Client: The target is the ribonuclease E inhibitor RraB from Pseudoalteromonas: MQFPDDDTGHMLQQIHDEGVDLTGFHTLDFFILFEKQEHAISYQEALKSSELSADSQLGTCPDTGVFEVKVSIKMVPQHDVIMDTEAYLESLADKHNGYGDGWGLMA

The starting nanobody, numbered sequentially along its chain, is: EVQLVESGGGLVQAGGSLRLSCAASGFTVSRNTMYWYRQAPGKQRVVVASIRGDGKIHYSNSVKGRFTISRDNAKNTVYLQMNSLKPEDTAVYYCARLEISVGIREYHWGQGTQVTVSS

Predicted starting complex, target first:
Amino acid sequence: MQFPDDDTGHMLQQIHDEGVDLTGFHTLDFFILFEKQEHAISYQEALKSSELSADSQLGTCPDTGVFEVKVSIKMVPQHDVIMDTEAYLESLADKHNGYGDGWGLMA
Amino acid sequence: EVQLVESGGGLVQAGGSLRLSCAASGFTVSRNTMYWYRQAPGKQRVVVASIRGDGKIHYSNSVKGRFTISRDNAKNTVYLQMNSLKPEDTAVYYCARLEISVGIREYHWGQGTQVTVSS
């Protein structure tokens, strides 16, 4: 399989090289970070109001003060779908004082 | 083995500038999200800035407009240019790498460099 030479393409190449069947459905986790809990909560409410079929979990690292919303979405992990999803989640995060921190397949 | 070595900290008067460096080995900085965090005495470690593999940058609100994160891919090094320093910027500054792969999401930390801003 040939992937674009960007962060998403590199991650897809790594997943493929580890033997994952990229033609199937997988749960992808997208990570959005916040300095304040109230911003993370408002982001979660915005996700609930969207038409995106996603689960979200709010967490915090007690040693760093980072608030993290893990957005879990089932999809066939195609490059363009991942890019569009990440762009949407990050554009919404911008409105809630958050920023994107990448995505992964956490199995 | 992943290693992150910070340097460039020191004592500076308010209004001054410092440039921190984070020399990385064991991975490629341009394919990873790299962070600067800081920890003031008695406080939790908090984000300062990040640069993603694709070059997208984030700053915490407390440093926006004063600090600049950058990287030199040929040297595998991340920088933090700190201008208009305030006593509130006094902290140990840590370079960090977020590793994400199948089933793995882990932060790797350097040992830190002290920055002290006197009034």

Consultant: All structures and binding effects here are computed predictions, not experimental measurements.

Client: Binder I100, in CDR3, rests against target M11. With I100T, would you call the mutant a stronger or weaker binder?

Consultant: Neither; predicted binding is comparable. The smaller threonine only grazes target M11, Q14 and W103, but contacts gained elsewhere may compensate. The parent keeps isoleucine.

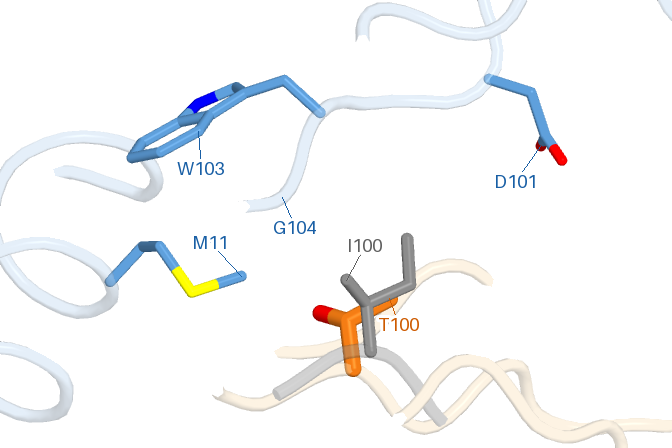
I100T, with the old side chain gray, the new one orange, and target M11, D101, W103 and G104 blue. In every panel, a dashed line is a polar contact in that particular model; a bond that most other predictions lack is treated as absent in the text.

Client: In CDR3, V102 lies against target I15 and E18, I104 brushes target M106, and Y107 skims target L33 and D101. What does V102R/I104V/Y107G do?

Consultant: It greatly weakens predicted binding. No reliable bound arrangement emerges, and no single change can be blamed.

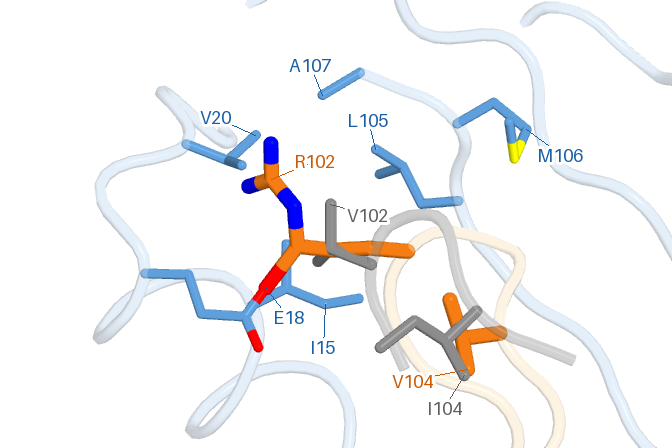
V102R/I104V near target I15, E18 and M106.

Client: CDR2's H58 contacts target Y99. In CDR3, L98 grazes target D101, while R105 lies on target F31 and forms salt bridges with E68 and D101. Does H58F/L98N/R105V improve, impair or maintain binding?

Consultant: It likely impairs it severely, leaving the binder's placement uncertain. Removing the positive charge between two target acids is a plausible cause, though it isn't isolated here.

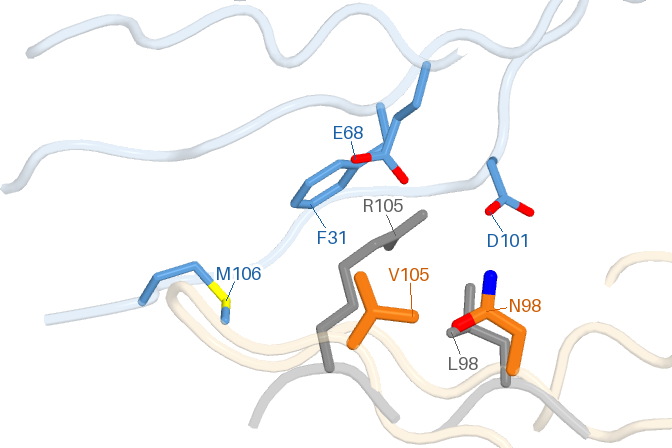
L98N/R105V, laid onto the parent's pose, near target F31, E68 and D101.

Client: The backbone of G53, in CDR2, hydrogen-bonds to target D7. Does G53H weaken the interaction?

Consultant: Yes, it is predicted to. Histidine leans on D7, but the hydrogen bond goes. Perhaps a side chain hinders the close backbone approach that glycine allows.

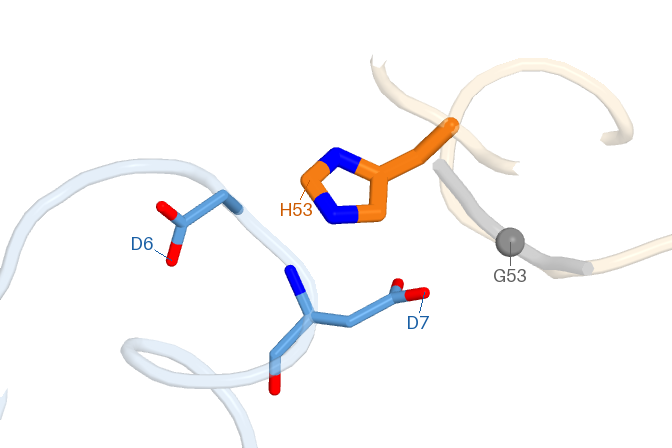
G53H beside target D6 and D7.

Client: What do you expect from R105W alone, replacing the arginine that meets target F31, E68 and D101?

Consultant: Binding is likely far poorer than the parent's, with no dependable pose. Tryptophan is bulky and neutral, so it cannot replace the salt bridges and may not fit.

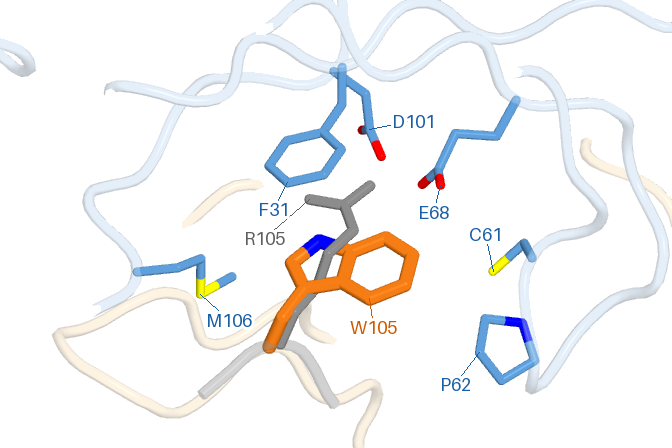
R105W among target F31, E68 and D101.

Client: CDR2's R52 forms salt bridges with target E86 and E90. Does the R52L mutant bind more tightly or more loosely than the parent?

Consultant: More loosely, by prediction. Leucine loses both bridges and scarcely reaches target G100. A hydrophobic side chain probably suits this acidic patch poorly.

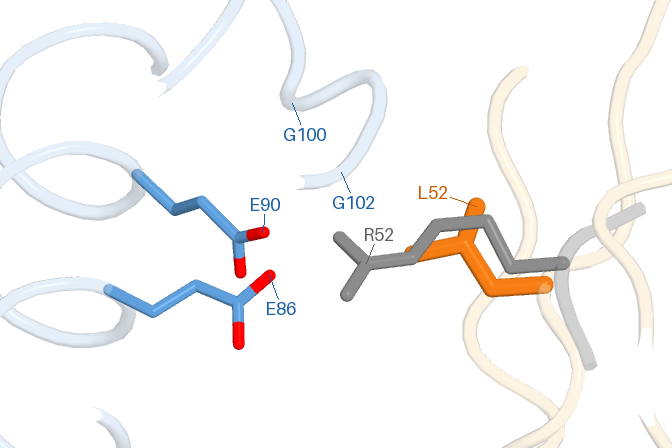
R52L near target E86, E90 and G100.

Client: CDR1's S30 brushes target D7, CDR3's G103 makes a backbone-to-backbone hydrogen bond with target L105, and binder R105 meets target F31, E68 and D101. Would S30M/G103V/R105Y make a stronger or weaker binder?

Consultant: It is predicted to be much weaker, and no convincing complex emerges, so the starting design remains the parent. This again fits a need for charge at binder position 105, although the other changes may contribute.

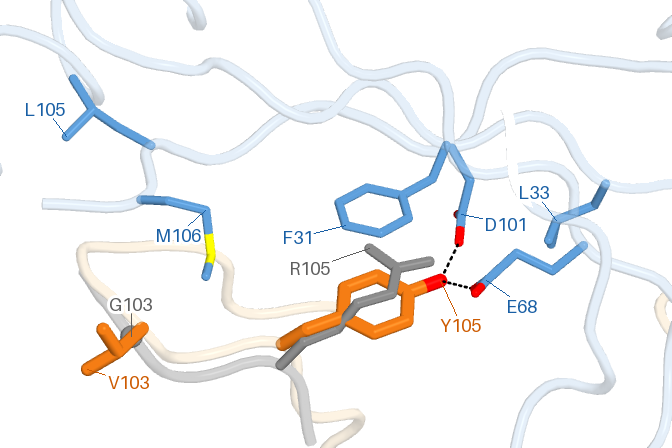
G103V/R105Y near target F31, E68, D101 and L105.

Client: Binder G53 and G103 hydrogen-bond to target D7 and L105 respectively, and binder I104 brushes target M106. What does G53S/G103Y/I104E do?

Consultant: It weakens modelled binding. Serine only grazes D7, tyrosine rests on target A107, and glutamate finds no lasting partner. Losing both backbone hydrogen bonds may outweigh the contacts gained elsewhere.

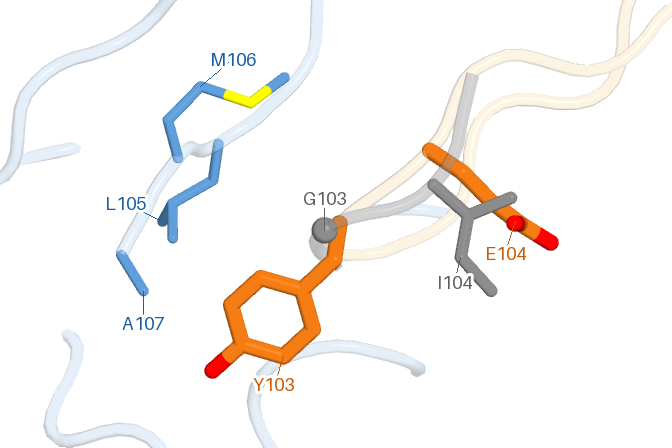
G103Y/I104E beside target L105, M106 and A107.

Client: Does R52Q, replacing the arginine paired with target E86 and E90, improve, impair or maintain binding?

Consultant: It likely maintains it, and the parent stays. Glutamine lightly touches target D7, E90 and G100, without salt bridges. Set beside leucine, this suggests that polarity matters more here than charge.

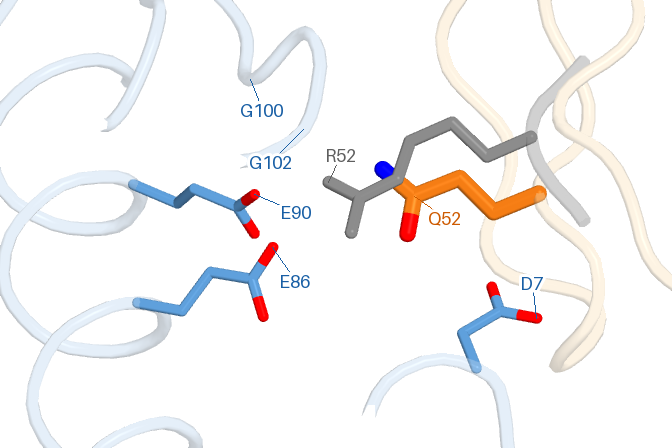
R52Q near target D7, E86, E90 and G100.

Client: Binder Y107 only skims target L33 and D101. Does Y107R weaken the interaction?

Consultant: No, it is predicted to tighten, and this mutant becomes the parent. Arginine forms salt bridges with target D63 and D101, and its backbone hydrogen-bonds to D63. A long, positive side chain apparently exploits acids that tyrosine leaves largely unused.

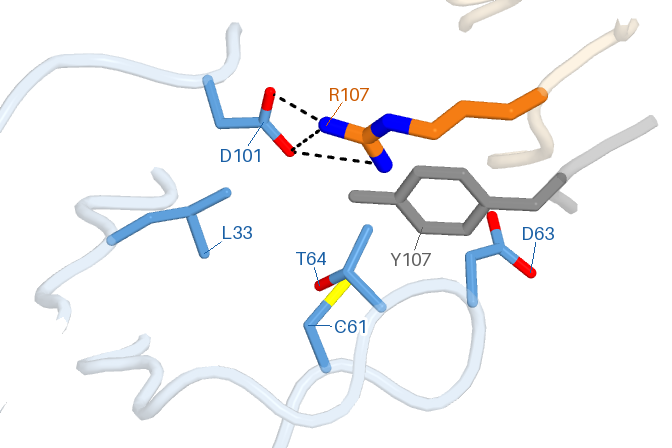
Y107R among target L33, D63 and D101.

Client: What do you expect from G53S alone, at the glycine whose backbone bonds to target D7?

Consultant: Binding is likely impaired relative to the new parent. Serine loses that bond and hardly touches D7. Even a small side chain seems unwelcome here.

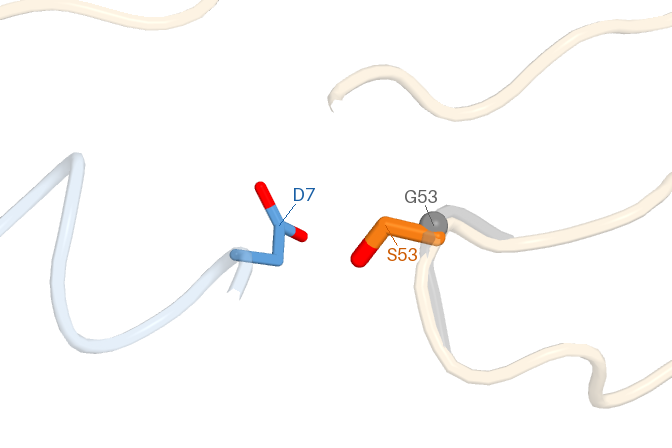
G53S beside target D7.

Client: Binder R105 engages target F31, E68 and D101. Does R105K bind more tightly or more loosely?

Consultant: Neither; it is predicted to bind about as well, so the parent keeps arginine. Lysine preserves the F31 contact and both salt bridges, supporting the idea that positive charge is what counts.

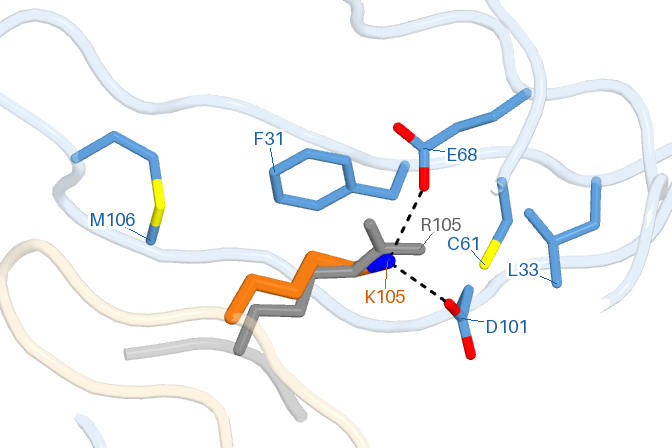
R105K among target F31, E68 and D101.

Client: Binder L98 now sits against target D101. Would L98Y make a stronger or weaker binder?

Consultant: Stronger, by prediction, and it becomes the parent. Tyrosine keeps that contact and hydrogen-bonds to D101's backbone, which leucine's side chain cannot do. That may outweigh losses elsewhere, including the bond from binder G53 to target D7.

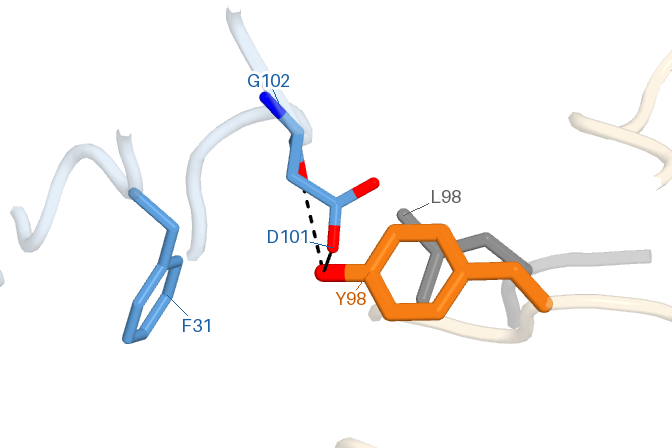
L98Y near target F31, D101 and G102.

Client: In this parent, I100 nestles against target F31, W103, G104 and M106. What does I100F do?

Consultant: It sharply weakens computed binding. Phenylalanine meets target M11, F31, D101, G102 and W103, while binder D54 loses its backbone bond to target D7. The contacts don't readily explain so large a drop; the ring may be too bulky.

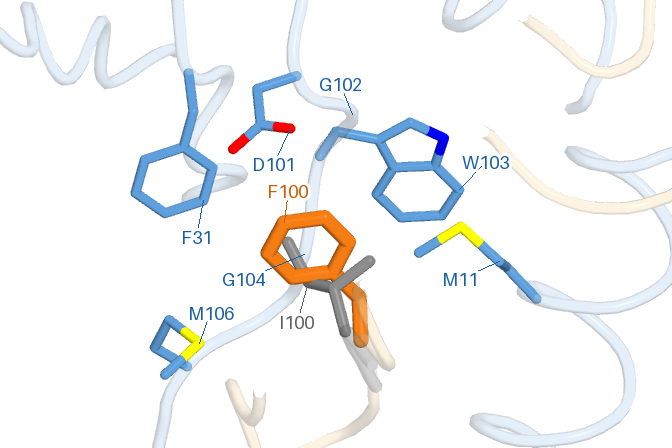
I100F among target M11, F31 and W103.

Client: Binder S101 grazes target M11, Q14, L105 and M106; binder V102 meets target I15 and E18; binder R105 engages target F31, E68 and D101. Does S101G/V102Y/R105K improve, impair or maintain binding?

Consultant: It likely improves it, and all three changes carry forward. Glycine makes a backbone-to-backbone hydrogen bond with target L105, and tyrosine spreads across target I15, E18, V20 and L105. Lysine keeps target F31 and E68 but lacks the D101 bridge. The new bond and broader packing may both help, but neither is isolated.

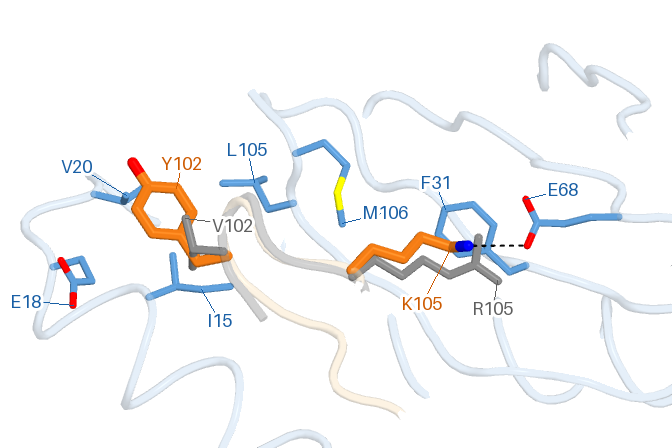
V102Y/R105K near target I15, V20, F31, E68 and L105.

Client: Binder Y102 covers target I15, E18, V20 and L105. Does Y102R weaken the interaction?

Consultant: Yes, the predicted loss is large. Arginine forms a salt bridge with E18 but gives up the three hydrophobic neighbours. Covering that patch seems worth more than pairing charges.

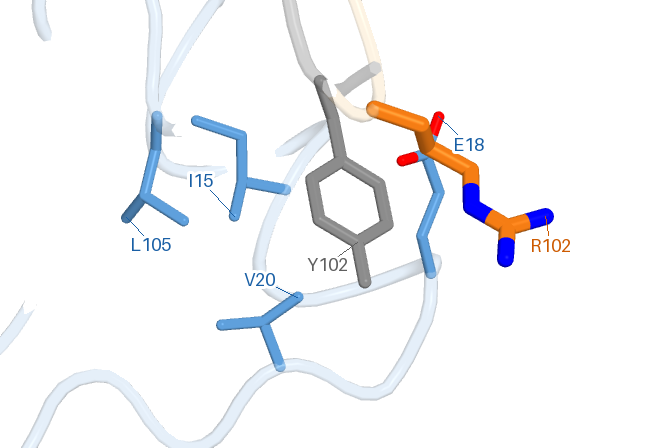
Y102R near target I15, E18, V20 and L105.

Client: Y35, in CDR1, hydrogen-bonds to target D101. What do you expect from Y35H?

Consultant: Binding is likely much impaired. Histidine scarcely contacts D101, presumably being too short, and binder Y98 also loses its bond to that residue's backbone.

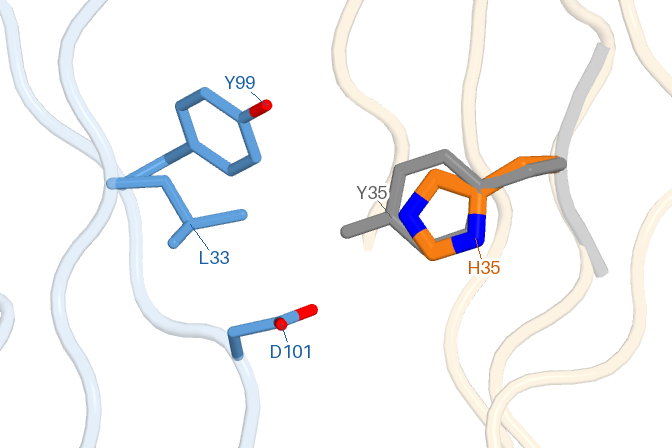
Y35H near target L33, Y99 and D101.

Client: Which design comes out best overall?

Consultant: The one carrying L98Y/S101G/V102Y/R105K/Y107R, predicted to bind far better than the start, with a confidently modelled interface: EVQLVESGGGLVQAGGSLRLSCAASGFTVSRNTMYWYRQAPGKQRVVVASIRGDGKIHYSNSVKGRFTISRDNAKNTVYLQMNSLKPEDTAVYYCARYEIGYGIKERHWGQGTQVTVSS

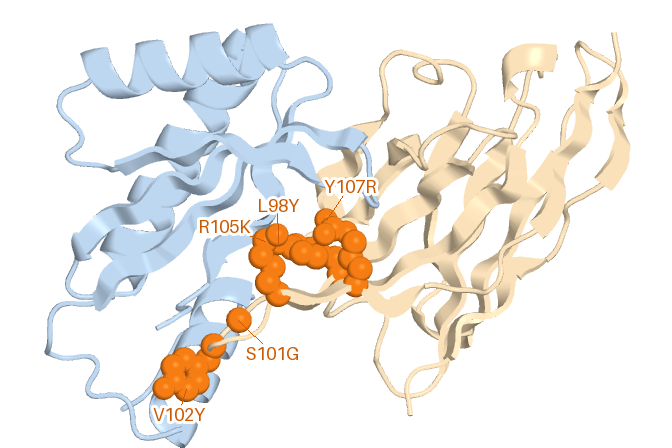
The final complex, with the target pale blue, the binder pale orange and the changed side chains as orange spheres.

Client: What does this target want from a binder?

Consultant: The predictions favor positive side chains at binder positions 105 and 107, facing target E68 and D101, and tyrosines at 35 and 98 that hydrogen-bond to target D101. They also favor tyrosine at binder 102 over the target's I15, V20 and L105 patch, flanked by glycines whose backbones bond to L105. Binder 100 suits a modest side chain such as isoleucine, 52 a polar one, and 53 glycine.

They disfavor removing the charge at binder 105, phenylalanine at 100, leucine at 52 and histidine at 35. Although the site is acidic, they also argue against adding positive charge at the cost of hydrophobic packing, as arginine does at 102.